Engineer: The target is the DUF1828 domain-containing protein from Companilactobacillus, possibly a single domain of it.

Target sequence: MDTVEMRKAYFEWLRENEKYTELSTNSIRIETPFLDNSLEHIVLYVTNDNPKIIITDNGRTLDNLETHGFTFKIGSPRYILLHSILKMFDLDIFDGEVHIECMEEDFPFAKQKILQGLIRINDLTFLNDVD

Starting minibinder: SFTQAEAGARLKSLQEVLKPENAGTATDEIIRQLQGLVAFYDRNAAAGQMDKDDPSAEDIKVLIKEAKKQLAR

Predicted starting complex, target first:
Amino acid sequence: MDTVEMRKAYFEWLRENEKYTELSTNSIRIETPFLDNSLEHIVLYVTNDNPKIIITDNGRTLDNLETHGFTFKIGSPRYILLHSILKMFDLDIFDGEVHIECMEEDFPFAKQKILQGLIRINDLTFLNDVD
Amino acid sequence: SFTQAEAGARLKSLQEVLKPENAGTATDEIIRQLQGLVAFYDRNAAAGQMDKDDPSAEDIKVLIKEAKKQLAR
Repeated sequence: MDTVEMRKAYFEWLRENEKYTELSTNSIRIETPFLDNSLEHIVLYVTNDNPKIIITDNGRTLDNLETHGFTFKIGSPRYILLHSILKMFDLDIFDGEVHIECMEEDFPFAKQKILQGLIRINDLTFLNDVD
Repeated sequence: SFTQAEAGARLKSLQEVLKPENAGTATDEIIRQLQGLVAFYDRNAAAGQMDKDDPSAEDIKVLIKEAKKQLAR
């Protein structure tokens, strides 16, 4: 067992399976190898909001949940759980988009937070409405 | 109506206008043209006519948000 080769293999795989595409000088698309509950790759967008950046799902996660009949009435158990997840990962919802704001130097950590949060929010589809 | 080549060329031209050195040139017309491209790429996706390298309608909506921020400044 070789820890250097194991770490290298995983980072090489990430590099080959993650795609950064410039959309404009101020925005990029990140196609990630992480999957939503439809087994489709999670896509992130990073936009410049000088002096900070915003990492967002462009509204896809909540739109998918709503399309599948998951509603978030204020005060409902599902609403409370959604907002607990947002708080856990320092996420916000703006105009239907799940996002995190950070300085550019904090991008790797902020990206990890929103990815984990989006996966947890997708898992709300496993909960029965009777809860 | 656009051909695929015309849509791609239009998009590249609009991306140039959005560059920082051209800040302040964004207008309602530029936003309207980007919205037309959303409709074009949505129709192509629905018709199964998307090329591998074509932008998604979602990509273009990000550019619309950027253009609106420039106009508001």

Analyst: Every structure and binding outcome here is a prediction from a modeled interface, not a measurement.

Engineer: What does L63Q do in the binder's third helix?

Analyst: Predicted binding is weaker. Neither version docks reliably, so contacts cannot explain why. The starting design remains the template.

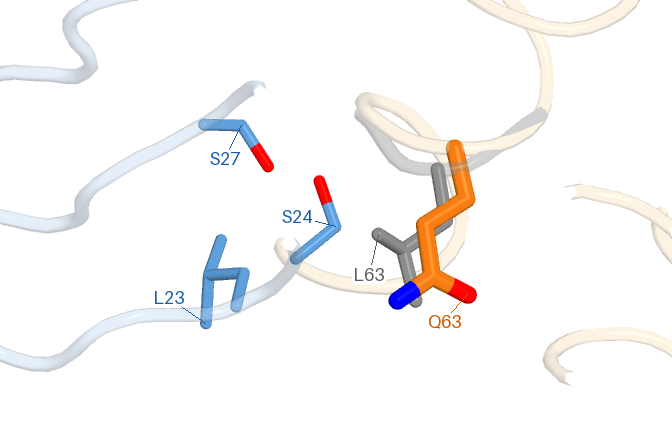
L63Q near target Leu23, Ser24 and Ser27, with the old side chain gray, the new one orange and target residues blue, as in all close-ups. Throughout, dashed lines are the polar contacts of just the one model drawn; the text goes by what most predictions agree on, which may be fewer bonds.

Engineer: And E66K, in the same helix?

Analyst: It is predicted to be harmful. The charge reverses, but there is still no dependable binding arrangement to interpret.

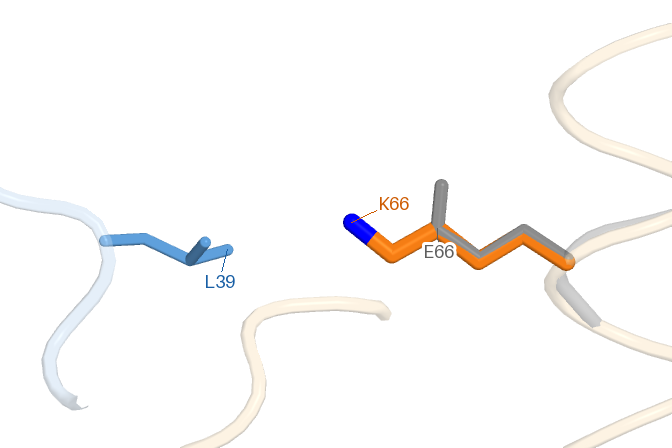
E66K near target Leu39, with the old binder overlaid on the new pose.

Engineer: What about P55R with E58Q, also in helix 3?

Analyst: The pair is predicted to boost binding and becomes the template. A defined pose now appears. Binder Arg55 forms a salt bridge with target Glu31 and rests against Arg29, despite their shared charge. Binder Gln58 hydrogen-bonds to target Asn58 through both backbone and side chain. These pairings plausibly anchor the helix, though neither mutation can be credited alone.

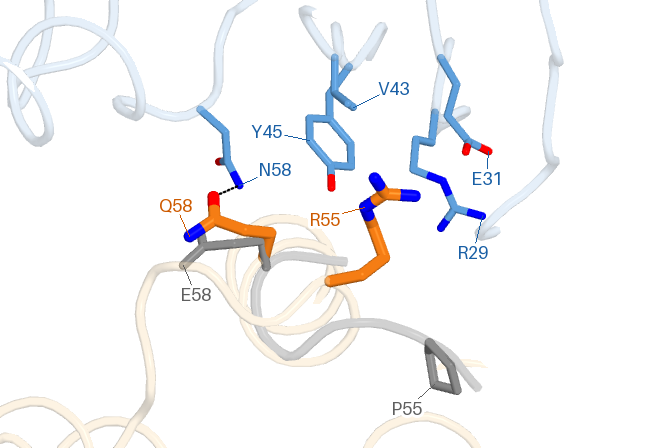
P55R and E58Q with target Arg29, Glu31, Val43, Tyr45 and Asn58.

Engineer: How does A7L fare in helix 1?

Analyst: It is a predicted gain and is carried forward. Neither residue consistently touches the target. Leucine might improve the binder's own packing, but that is conjecture.

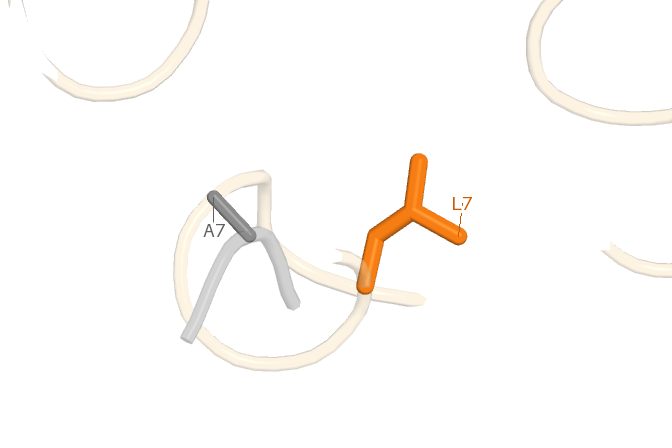
A7L, with the old binder overlaid on the new pose and no target residue nearby.

Engineer: What happens with K69M in helix 3?

Analyst: Predicted binding is much weaker. Binder Lys69 forms a salt bridge with target Asp49, which uncharged methionine cannot do, and the variant no longer docks reliably. That charge pair probably helps hold the helix in place.

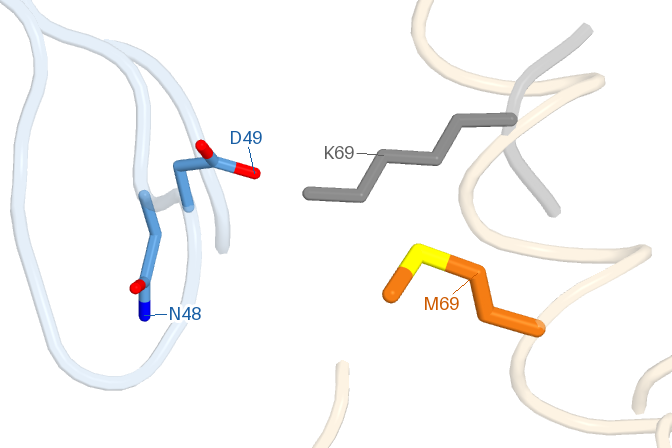
K69M near target Asn48 and Asp49, with the variant overlaid on the earlier pose.

Engineer: And M50Y, in the loop before helix 3?

Analyst: It is predicted to be beneficial, so Tyr50 joins the template. Neither side chain keeps contact with the target, leaving the gain unexplained.

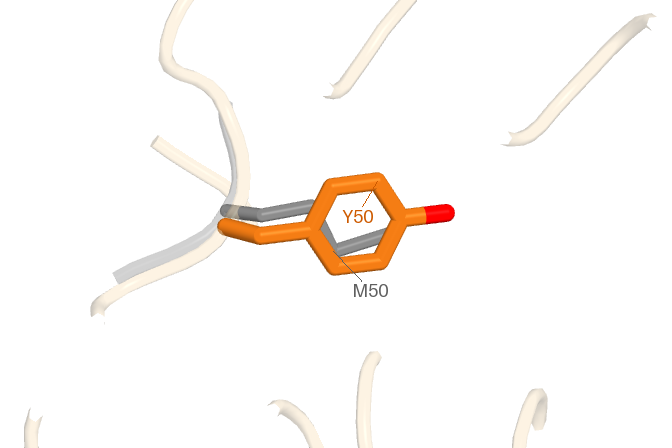
M50Y, with no target residue close enough to draw.

Engineer: What does K61D do in helix 3?

Analyst: It brings a large predicted loss. Binder Lys61 lies against target Asn58 and hydrogen-bonds to its backbone. Aspartate bonds to Asn58 too, but loses that packing, and binder Gln58 loses its backbone bond. New contacts from binder Val62 and Lys65 to Asn58 do not compensate. A short acid near target Glu97 may also be repelled.

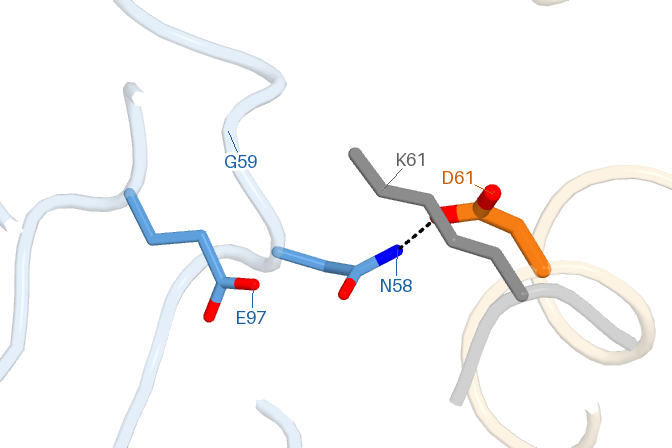
K61D with target Asn58, Gly59 and Glu97.

Engineer: How about Q15L in helix 1 with K65M in helix 3?

Analyst: Together they are predicted to diminish binding sharply. Binder Gln15 loses its hydrogen bond to the backbone of target Leu23, and Lys65 its salt bridge to target Glu97. Neither hydrophobic replacement engages the target, although binder Lys61 takes over Glu97. Either mutation could be responsible.

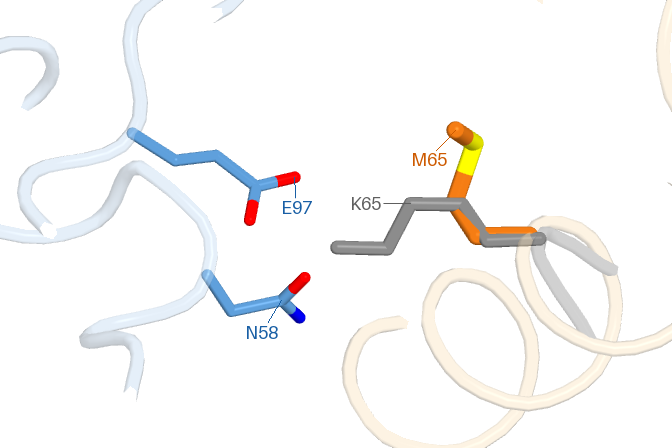
K65M with target Asn58 and Glu97.

Engineer: And D54N, in the loop?

Analyst: It is predicted to be neutral, and the template keeps Asp54. Neither residue has a lasting target partner, so this charge seems dispensable. Binder Lys65 gains a hydrogen bond to target Asn58 without evident benefit.

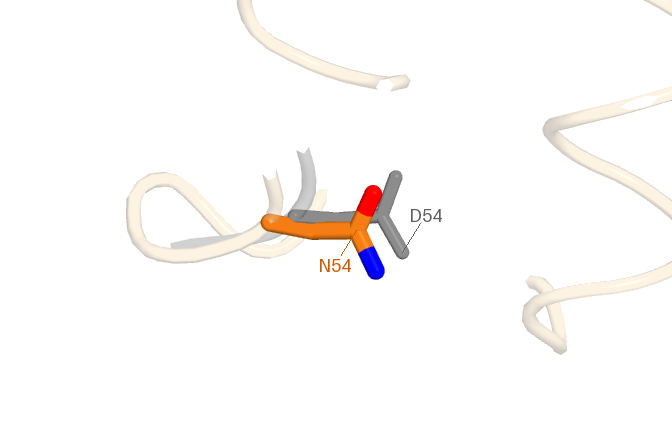
D54N, with no target residue in drawing range.

Engineer: What comes of Q58Y in helix 3?

Analyst: It is predicted to be highly deleterious. Tyrosine keeps the backbone bond to target Asn58, packs against Tyr45, Asn58 and Arg60, and hydrogen-bonds to Asp63. But glutamine's side-chain bond disappears, as do binder Asp53's salt bridge to target Arg60 and the helix 1 contacts of Gln15 and Pro20. The bulky ring seems to shift the binder.

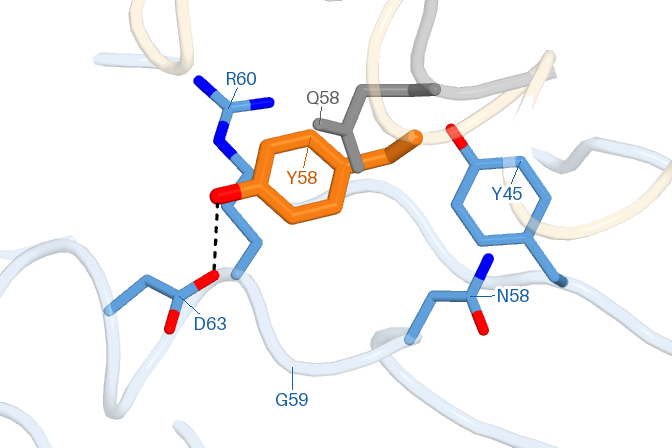
Q58Y with target Tyr45, Asn58, Gly59, Arg60 and Asp63.

Engineer: What about D59V with Q70S, both in helix 3?

Analyst: Predicted binding falls steeply. Binder Asp59 forms a salt bridge with target Arg29 and a hydrogen bond with Tyr45, while valine keeps only the packing against Leu23. Binder position 70 has no stable contact either way, so D59V is the likelier cause, though this trial does not isolate it.

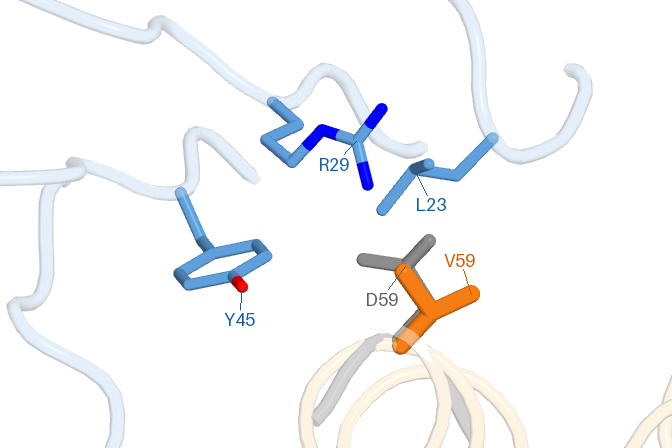
D59V with target Leu23, Arg29 and Tyr45.

Engineer: How does D53Y fare in the loop?

Analyst: It is a predicted loss. Binder Asp53's salt bridge to target Arg60 gives way to tyrosine packing against Arg60 and hydrogen-bonding to Asp63. The arginine apparently prefers an opposite charge to a ring.

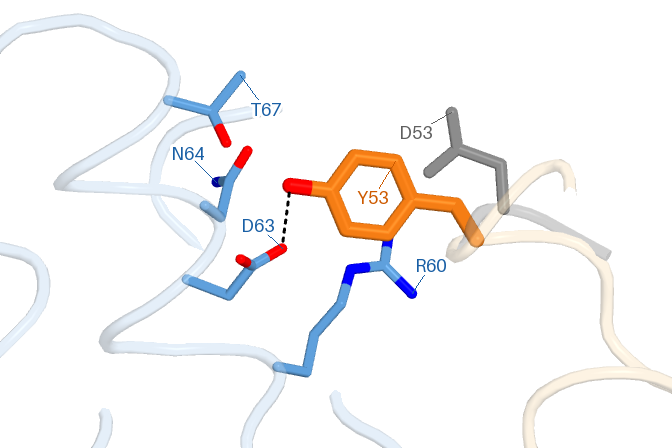
D53Y with target Arg60, Asp63, Asn64 and Thr67.

Engineer: And L63T, in helix 3?

Analyst: It is predicted to be very harmful. In the current template, binder Leu63 nestles against target Leu23, and the shorter, more polar threonine loses touch. A need for hydrophobic contact here would also fit the earlier L63Q result.

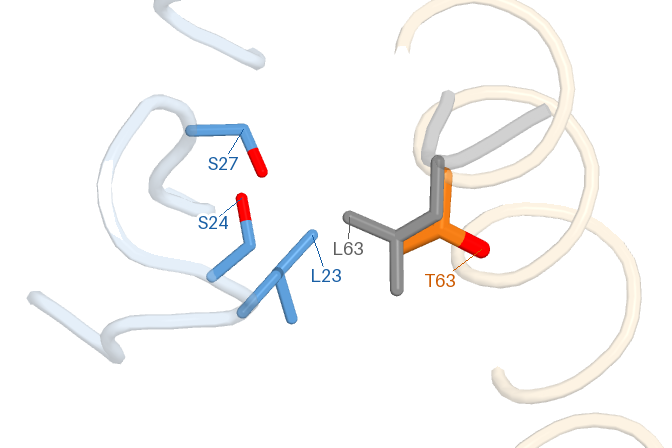
L63T with target Leu23, Ser24 and Ser27.

Engineer: What if L63F comes with P20E in helix 1?

Analyst: Predicted binding is far weaker. Phenylalanine still meets target Leu23, but glutamate loses proline's packing against target Thr25. Binder Gln15 and Glu66 also lose their hydrogen bonds to target Leu23 and Ser24. The ring may be too large, but the mutations' effects cannot be separated.

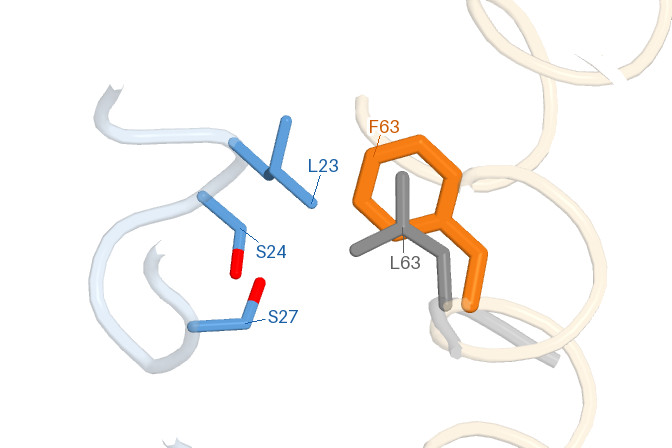
L63F with target Leu23, Ser24 and Ser27.

Engineer: What does Q58M do in helix 3?

Analyst: It is predicted to diminish binding greatly. Methionine keeps the backbone bond to target Asn58 and leans on Asn58 and Arg60, but lacks glutamine's hydrogen-bonding amide. Binder Gln15 and Pro20 again lose their contacts. As with tyrosine, extra packing appears a poor substitute for that amide.

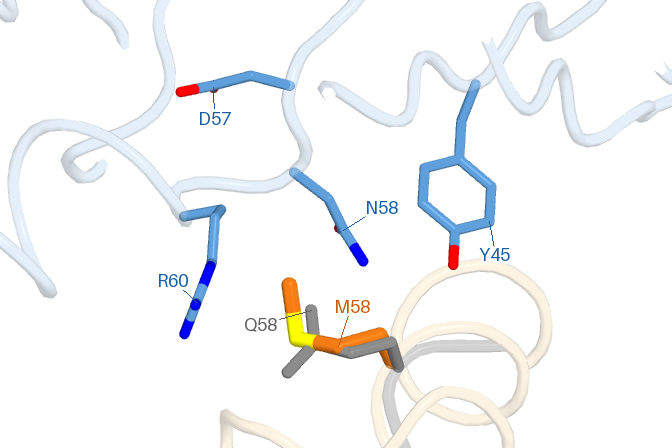
Q58M with target Tyr45, Asp57, Asn58 and Arg60.

Engineer: And K61Q with K69P, in the same helix?

Analyst: The pair gives a large predicted loss. Binder Gln61 hydrogen-bonds to target Asn58 but, like aspartate, lacks lysine's packing and its bond to the target backbone. Pro69 gives up the salt bridge to target Asp49 and may distort the helix. Both could contribute.

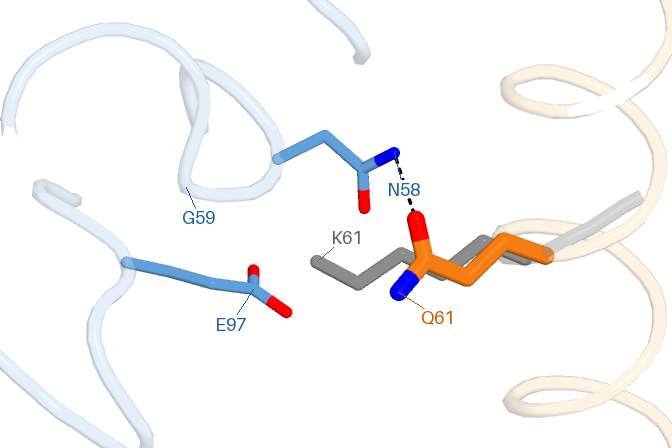
K61Q with target Asn58, Gly59 and Glu97.

Engineer: How about E21L in helix 1?

Analyst: Predicted binding is stronger, making this the new template. Neither residue holds a target contact, but neighboring binder Asn22 gains hydrogen bonds to target Thr25 and Asn26, and binder Val62 packs against target Asn58. Binder Pro20 leaves Thr25. The benefit may come indirectly, from how helix 1 settles against this target loop.

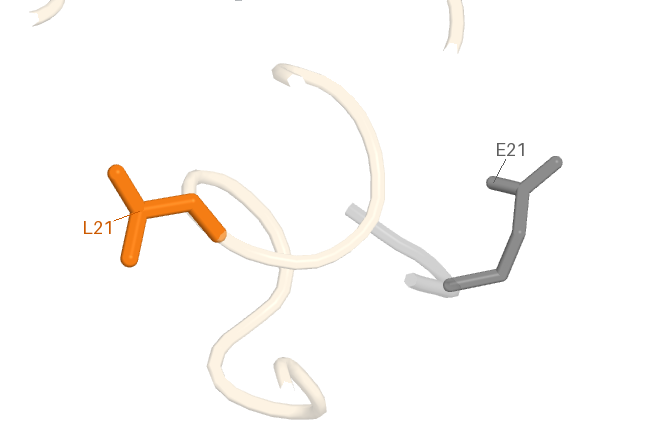
E21L, with the old binder overlaid on the new pose and no target residue nearby.

Engineer: And L18R, in the same helix?

Analyst: It is predicted to be strongly deleterious. Leucine only grazes target Ser24, and arginine only brushes Glu22 and Leu23. Yet hydrogen bonds vanish from binder Gln15 to target Leu23, Asn22 to Asn26, and Lys52 to Arg60. Leucine may support the binder's shape in a way a long, charged side chain cannot.

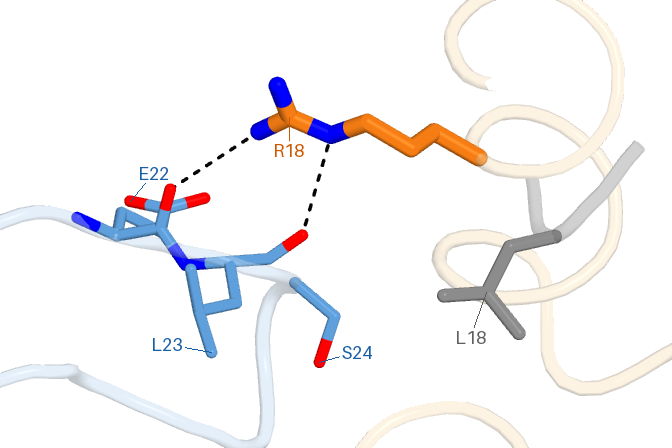
L18R near target Glu22, Leu23 and Ser24, with the old binder overlaid on the new pose.

Engineer: Which design comes out best overall?

Analyst: The template carrying A7L, E21L, M50Y, P55R and E58Q. Its predicted binding is far stronger than the start's, with a confidently modeled interface.

Final sequence: SFTQAELGARLKSLQEVLKPLNAGTATDEIIRQLQGLVAFYDRNAAAGQYDKDDRSAQDIKVLIKEAKKQLAR

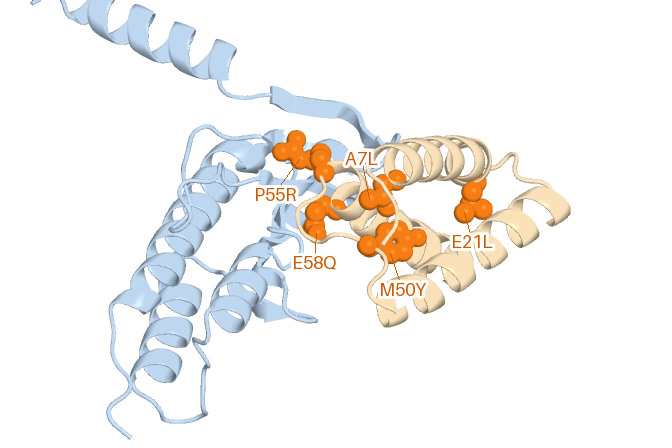
The final complex, with the target pale blue, the binder pale orange and the side chains that differ from the start as orange spheres.

Engineer: So what does this target want from a binder?

Analyst: The predictions favor a third helix with well-matched charges: binder Arg55 for target Glu31, Asp59 for Arg29, Lys65 for Glu97 and Lys69 for Asp49. From the preceding loop, Lys52 pairs with target Asp63 and Asp53 with Arg60.

Around target Asn58, they favor an amide at binder position 58 and lysine at 61, with Val62 packed alongside. Target Leu23 suits leucine at binder position 63. Polar binder residues Gln15, Asn22 and Glu66 hydrogen-bond along the target stretch from Leu23 to Ser27. Without direct contacts, Leu7, Leu21 and Tyr50 are also favored, and Leu18 is best retained.

The predictions argue against trading salt bridges or Gln58's amide for hydrophobic packing, putting an acid at binder position 61, making 63 polar, or placing arginine at 18.